# Tuning a nanobody against a bacterial response regulator

The target is a response regulator from a Lentisphaeria bacterium, possibly a single domain of it: MDVVIVDDALLIQMHLKSFFKNVMKYNVVATGNDGIAAVELYKDFKPDLLTLDLSMPNKNGTDALREILEFDPKARVIICSAITDANKITETLNMGACCYIKKPLIFSDPEYILQIKEDIAEALED

The starting binder is a nanobody of 124 residues: QVQLVESGGGLVQAGDSLTLSCAASGRTSILETMGWFRQHPGKEREFVASILVLIDKTYYADSVKGRFTISRDDVKNMVYLQMNSLKPEDTAVYYCAARMIISLIFTERSFSYWGQGTQVTVSS

Computed backbone of the complex, before any changes:
């Protein structure tokens, strides 16, 4: 599986890259730091999965999600965000995001890692 | 390190009401979706109801809409299933289930934590 990771925090990019590479055994093909990069990288790489932060400069994650799904209605996008607003979470899921993962990512916890791995894999097989 | 324990099952008559409870213990703060499934004799577990913990949004299988209500008590780490207007077709083992992601896909495979089950028998 090919993965694009989009988040404006370098630390989050590094943690997600390590997780997908070492735990999921997926191929991280690109990383981006804003919503414009999210759309461009999706179009260029057509990855099996794109992870998307919602709070980013230049184009926010919700707008990027909309554009990606307009381009490819079968796009598999996982939202990874610190935003806990009910309307925002519901909006992104109703638009067609595969799932919503709330930050912080607890990658120091082996049980969390195992369960989030299984939950992501099941969400992608739909 | 998450444990789910169901209670409240039993034998009831058609038309009766029953409340199932699910006690969650351990590292419950990681749970983002909780729900109920049921297993009829000789069949796979099927979705009944779910609740998105963070936002209290609820979802129901068509067969139980309007009769069943899922709710939770965050302080007690409890999830409830209020079952009204019970039918013999509701006879099953009911399972509490949970997972760490927020998603609108409610399949048996999409849940990672499971209780032991509680029997509900509805006689005509």
């Amino acid at each position: 599986m090919d993965v694009v990771i989009v988040d404006d925090a370098l630390l989050i990019q590094m943690h997600l890259k390590s997780f997908f590479k070492n735990v999921m055994k997926y191929n991280v093909v690109a990383t981006g730091n804003d919503g414009i990069a999210a759309v461009e990288l999706y179009k260029d790489f057509k990855p099996d999965l794109l992870t998307l932060d919602l709070s980013m400069p230049n184009k926010n994650g919700t707008d990027a999600l909309r554009e990606i799904l307009e381009f490819d209605p079968k796009a598999r996008v996982i939202i990874c965000s610190a935003i806990t607003d009910a309307n925002k979470i519901t909006e992104t899921l109703n638009m067609g995001a595969c799932c919503y993962i709330k930050k912080p990512l607890i990658f120091s916890d082996p049980e969390y890692i195992l369960q989030i791995k299984e939950d992501i894999a099941e969400a992608l097989e739909d | 390190q998450v444990q789910l324990v169901e209670s409240g099952g039993g034998l009831v008559q058609a038309g009766d009401s029953l409340t199932l409870s699910c006690a969650a213990s351990g590292r419950t703060s990681i749970l983002e979706t909780m729900g109920w499934f049921r297993q009829h004799p000789g069949k796979e577990r099927e979705f009944v109801a779910s609740i998105l913990v963070l936002i209290d949004k609820t979802y129901y299988a068509d067969s139980v809409k309007g009769r069943f209500t899922i709710s939770r008590d965050d302080v007690k780490n409890m999830v409830y299933l209020q079952m009204n207007s019970l039918k013999p077709e509701d006879t099953a083992v009911y399972y509490c289930a949970a997972r760490m992601i927020i998603s609108l896909i409610f399949t048996e495979r999409s849940f990672s934590y499971w209780g032991q089950g509680t029997q509900v028998t509805v006689s005509s």

Residues are numbered sequentially along each chain, without an antibody numbering scheme. All structures and binding outcomes here are computed predictions rather than measurements.

The site comprises the target's strand Y100–K102, helical residues from A86 to N94 and from E111 to E125, and nearby loops. It mixes hydrophobic surface with acidic side chains. The binder's CDR3 loop pairs with the strand and lies against the second helical stretch, CDR2 meets the first, and CDR1 forms salt bridges with target K102 and D109.

## Trial 1: I55→L, R99→T and S110→Y

Binder I55 in CDR2 rests against target A86 and I89. In CDR3, R99 grazes target D119, and S110 grazes D119 and E122. Together, the three swaps are predicted to diminish binding, and the starting design remains the current lead.

The variant cannot be placed reliably on the target, so its contacts offer no explanation, and no single swap can be blamed.

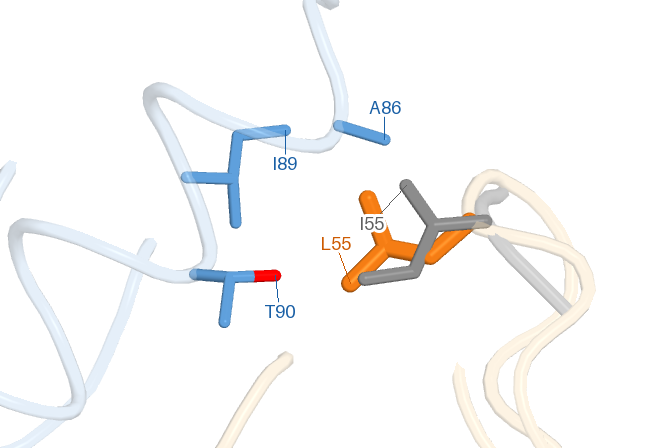
Binder I55→L beside target A86, I89 and T90, with the old side chain gray, the new one orange and target residues blue. Each close-up shows one of several predicted models, with close polar atoms joined by dashes; a bond that most other predictions lack is treated as absent in the text.

## Trial 2: R27→E

Binder R27 in CDR1 forms a salt bridge with target D109. Glutamate here comes out behind in the prediction, so arginine stays.

No dependable binding arrangement emerges. The reversed charge probably replaces attraction to D109 with repulsion.

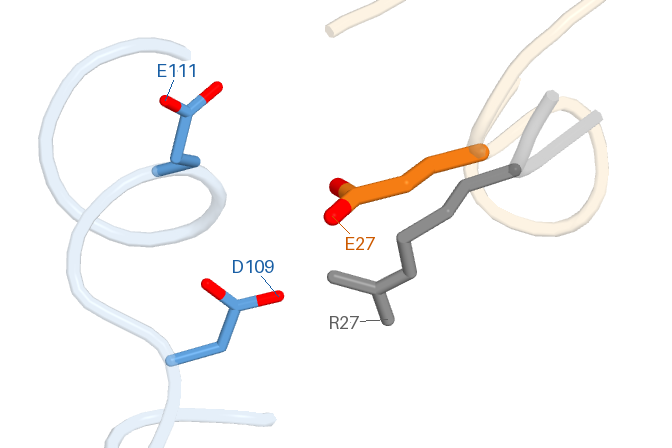
Binder R27→E near target D109 and E111.

## Trial 3: I105→N

Binder I105 in CDR3 touches target D126. Asparagine leaves predicted binding about the same and is not adopted.

It keeps the contact and adds a hydrogen bond to D126, while binder L54 reaches target K102. The new bond may do little more than replace bonds to water.

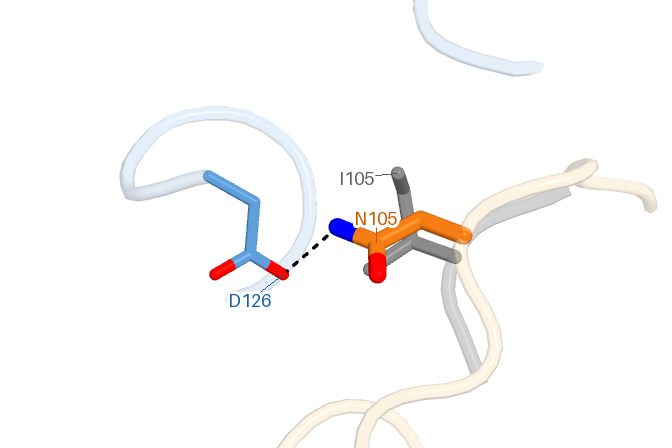
Binder I105→N beside target D126.

## Trial 4: S103→R

Binder S103 in CDR3 sits against target C99. The swap to arginine is predicted to boost binding, and this design becomes the current lead.

R103 still touches C99, extends to target A123 and forms a salt bridge with D126. Binder L54 also meets target K102. Arginine probably suits the position because its long stem lies along nonpolar surface while its charged tip reaches the acid.

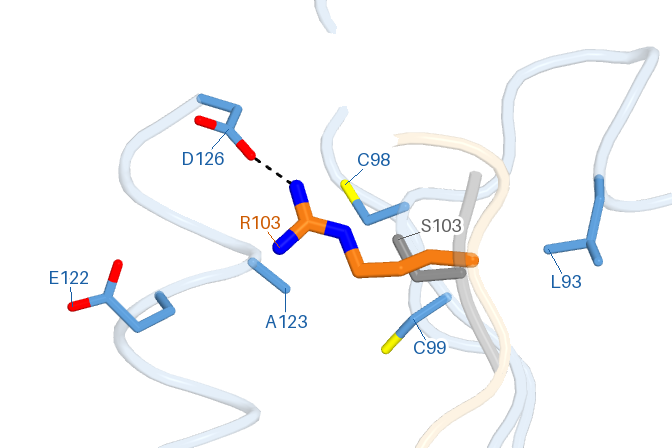
Binder S103→R with target C99, A123 and D126.

## Trial 5: I102→Y

Binder I102 in CDR3 lies against target Y100, and their backbones are hydrogen-bonded. Tyrosine performs about equally in silico, so the current lead keeps isoleucine.

The new residue preserves both interactions and also reaches target I89. The larger ring evidently fits, though added contact brings no clear gain.

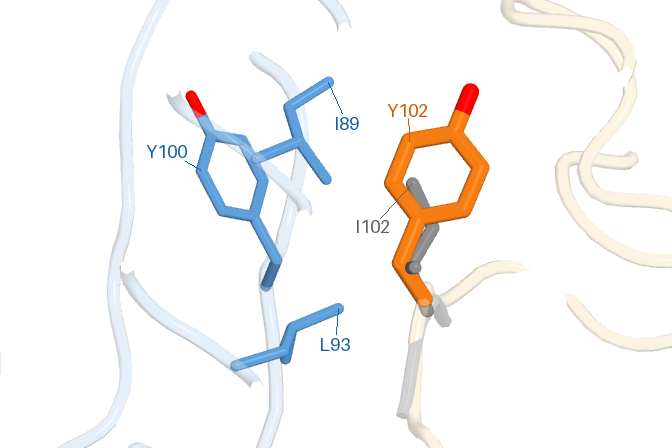
Binder I102→Y among target I89, L93 and Y100.

## Trial 6: R103→Y

Binder R103 spans target C99 and A123 and pairs with D126. With tyrosine in its place, the design comes out far behind in the prediction, and R103 is retained.

The modelled complex is too uncertain to read. Tyrosine cannot supply the salt bridge, and its rigid ring may fit poorly where small serine and flexible arginine are both accommodated.

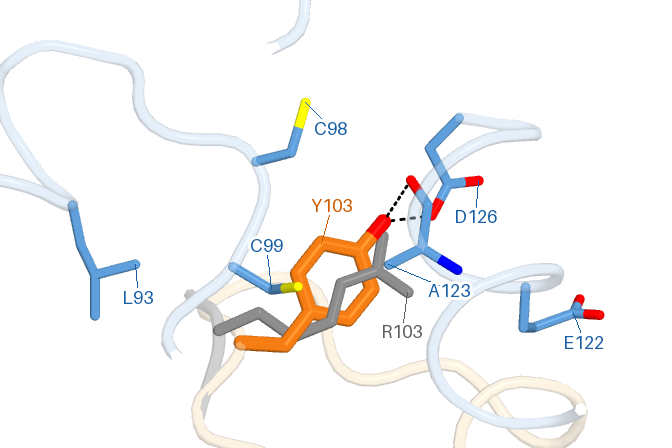
Binder R103→Y near target C99, A123 and D126.

## Trial 7: I102→D

This swap puts aspartate in place of binder I102, which contacts target Y100 and bonds to its backbone. It is predicted to diminish binding sharply and is dropped.

No trustworthy placement results. A likely cause is the cost of stripping water from a charge beside the hydrophobic patch of target I89, L93 and Y100.

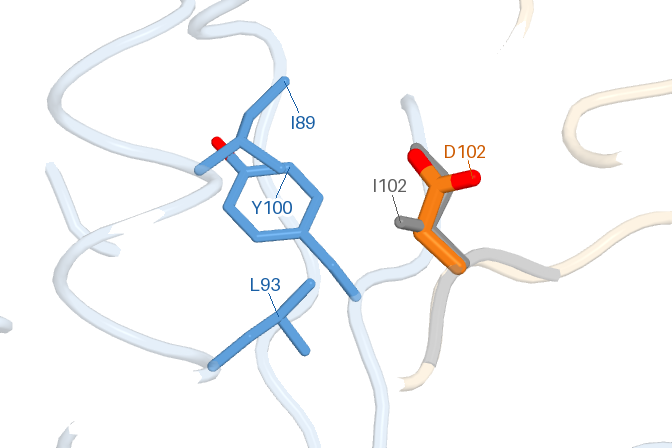
Binder I102→D among target I89, L93 and Y100.

## Trial 8: M100→L

Binder M100 in CDR3 nestles against target Y112, Q115 and I116, and its backbone hydrogen-bonds to D119. Leucine outperforms it in silico and joins R103 in the current lead.

L100 keeps the same partners. Elsewhere, binder I30 now touches target Y112, and binder Y113 hydrogen-bonds to target E111. Less flexible than methionine, leucine may settle more readily against the helix and help seat its neighbors.

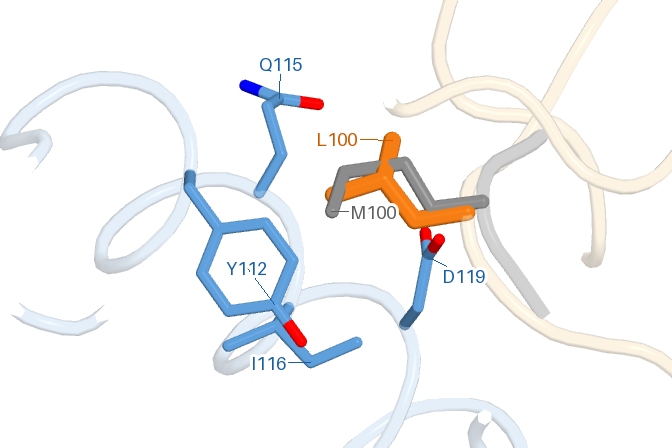
Binder M100→L with target Y112, Q115, I116 and D119.

## Trial 9: I30→G

Binder I30 in CDR1 leans on target Y112. Replacing it with glycine gives a design that underperforms in silico, so I30 stays.

G30 makes no consistent contact, and the bond from binder Y113 to target E111 disappears. Removing the side chain probably costs hydrophobic packing and may loosen the loop.

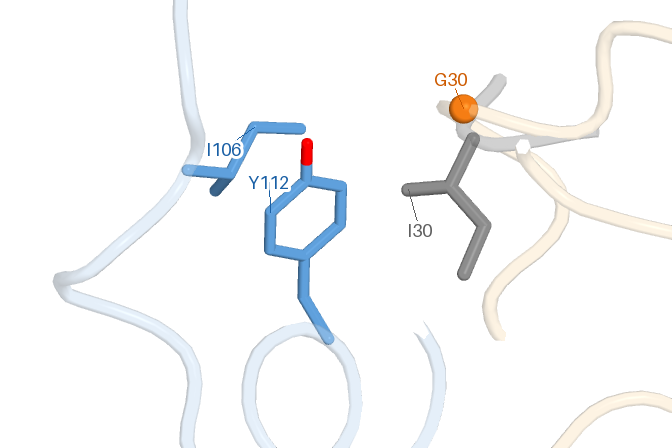
Binder I30→G near target I106 and Y112.

## Trial 10: Y59→K

Binder Y59 in CDR2 only brushes target T90. Lysine is predicted to diminish binding, leaving the current lead unchanged.

K59 finds no lasting partner on the target. Binder I30 loses target Y112, while binder Y113 gains packing against target E111. The local contacts explain little, though tyrosine may help support the binder's own loops.

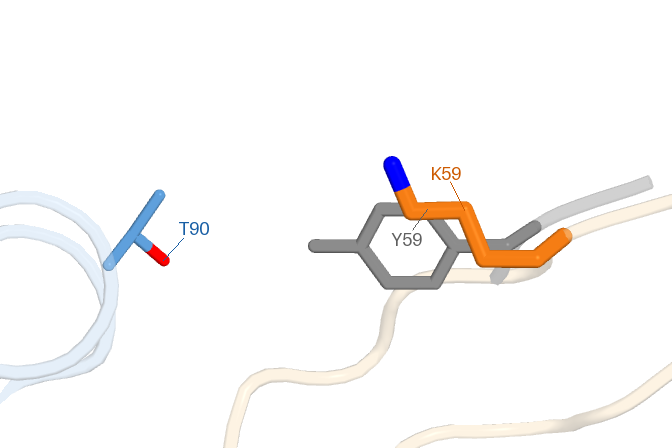
Binder Y59→K beside target T90.

## Trial 11: E32→Q, L52→F and I102→Y

Binder E32 in CDR1 touches target K102 and forms a salt bridge with it. Binder L52 in CDR2 has no regular target contact, and binder I102 pairs with target Y100. The combination comes out ahead in the prediction, and all three swaps enter the current lead.

Q32 stays against K102 without the salt bridge, F52 reaches target L93, and Y102 adds target I89 while keeping its strand interactions. Binder K57 and L104 gain target T90 and N94, respectively, while binder L54 leaves target T84.

The two rings may jointly cover the hydrophobic patch more fully. I102→Y alone makes little difference in trial 5, on an earlier lead, and the gain cannot be assigned to any one swap.

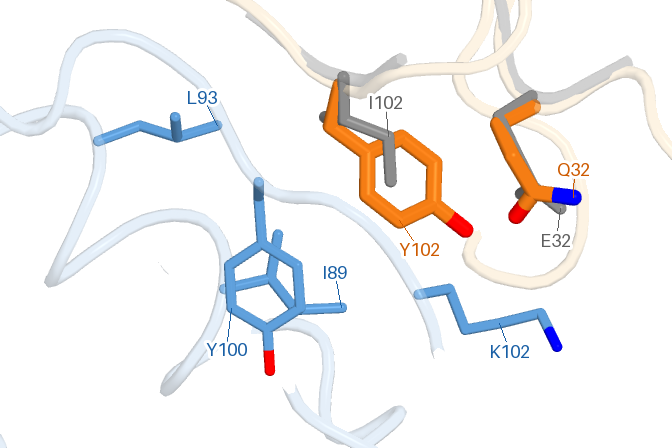
Binder I102→Y and E32→Q with target I89, L93, Y100 and K102.

## Trial 12: Y102→H

Binder Y102 covers target I89 and Y100 and bonds to the latter's backbone. Histidine underperforms by a wide margin in silico, so tyrosine is kept.

H102 retains the backbone bond but packs against target L93 instead. Binder F52 shifts from L93 to target I89 and Y100, binder I55 loses I89, and binder K57 loses target T90. With aspartate also faring poorly, the position seems to need a substantial hydrophobic surface that the smaller, more polar histidine ring lacks.

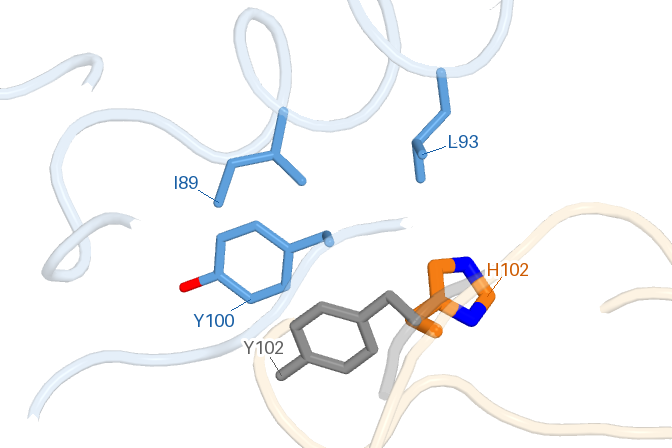
Binder Y102→H among target I89, L93 and Y100.

## Trial 13: R27→K

Binder R27 lies against target D109 in a salt bridge. Lysine comes out roughly level in the prediction, and the current lead retains arginine.

K27 preserves the bridge. Binder Q32 gains hydrogen bonds to the backbone of target Y100 and K102, and binder I101 meets target I101, without clear benefit. Taken with the glutamate result, this suggests that positive charge matters more here than exact shape.

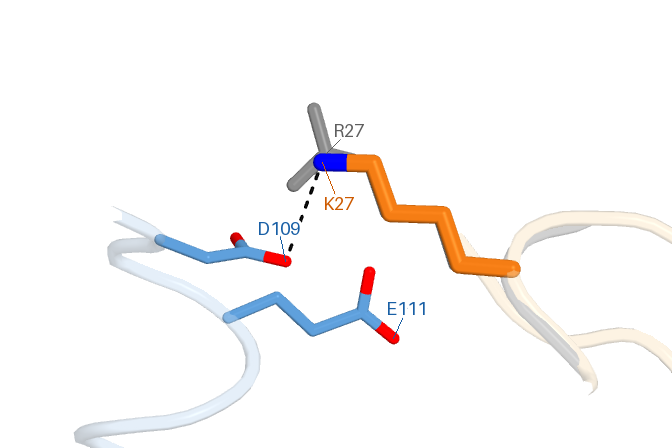
Binder R27→K near target D109 and E111.

## Trial 14: L100→P

Binder L100 fits against target Y112, Q115 and I116, with a backbone hydrogen bond to D119. Proline is predicted to diminish binding greatly and is set aside.

P100 still touches Y112 and I116 but loses Q115 and the D119 bond. A backbone bond from binder V2 to target E111 also goes. Unlike methionine and leucine, proline has no backbone NH to donate, and its ring may distort CDR3.

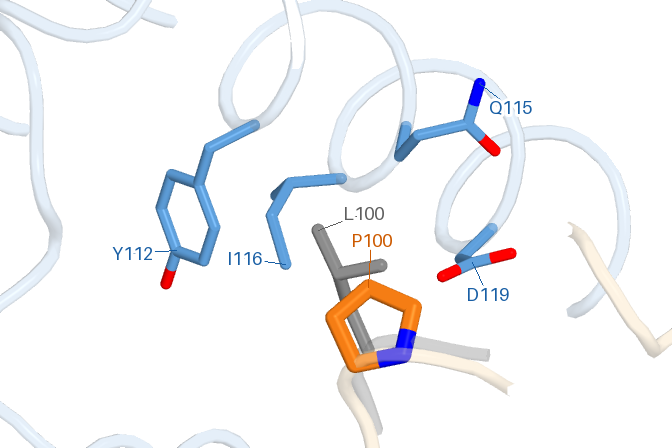
Binder L100→P with target Y112, Q115, I116 and D119.

## Trial 15: R103→N

Binder R103 contacts target C99 and A123 and bridges to D126. The asparagine variant comes out behind in the prediction, so arginine remains.

Of those partners, N103 keeps only C99. Binder V2 loses its bond to target E111, while binder S112 gains one to target Q115. Like serine, asparagine probably lacks the reach and charge to engage D126.

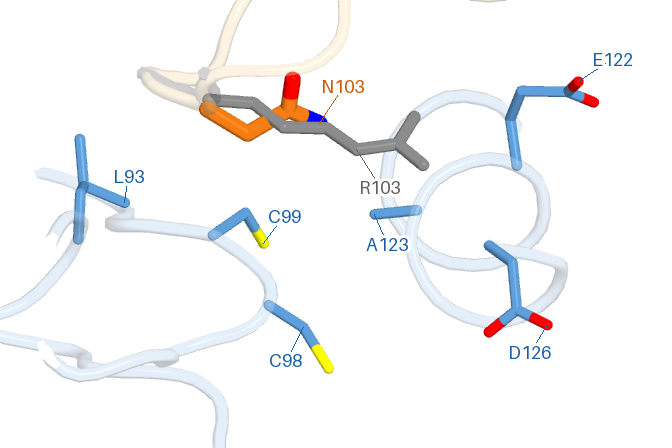
Binder R103→N near target C99, A123 and D126.

## What this target wants from a binder

The best design carries E32→Q, L52→F, M100→L, I102→Y and S103→R. Its interface is modelled with confidence, and it comes out far ahead of the start in the prediction.

Its sequence is: QVQLVESGGGLVQAGDSLTLSCAASGRTSILQTMGWFRQHPGKEREFVASIFVLIDKTYYADSVKGRFTISRDDVKNMVYLQMNSLKPEDTAVYYCAARLIYRLIFTERSFSYWGQGTQVTVSS

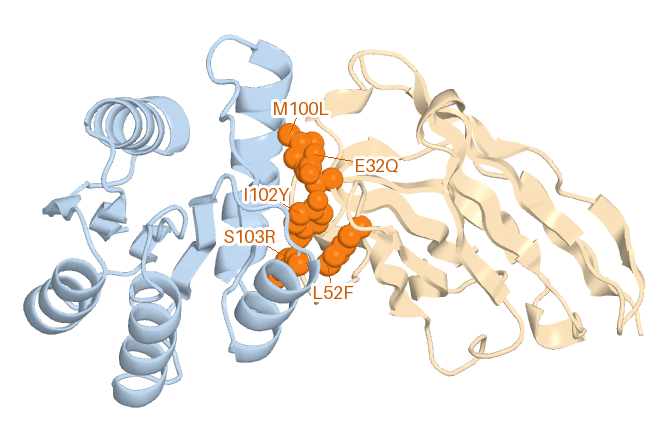
The whole final complex, with the target pale blue, the binder pale orange and side chains that differ from the start as orange spheres.

The predictions favor an interface centered on CDR3. Binder position 100 does best with leucine, which packs against the target helix and keeps a backbone NH available for D119. Position 102 suits isoleucine or tyrosine, with its backbone paired to target Y100. Position 103 favors arginine, long and positive enough to reach target D126.

Around this core, the predictions favor a positive charge at binder 27 opposite target D109, isoleucine at 30 against target Y112, and the original tyrosine at 59. Binder F52 and Q32 are supported only as a package with Y102, while position 105 accepts either isoleucine or asparagine.

On the same evidence, the binder should avoid an acid at 27, glycine at 30, lysine at 59 and asparagine at 103. The largest predicted losses come from proline at 100, aspartate or histidine at 102, and tyrosine at 103.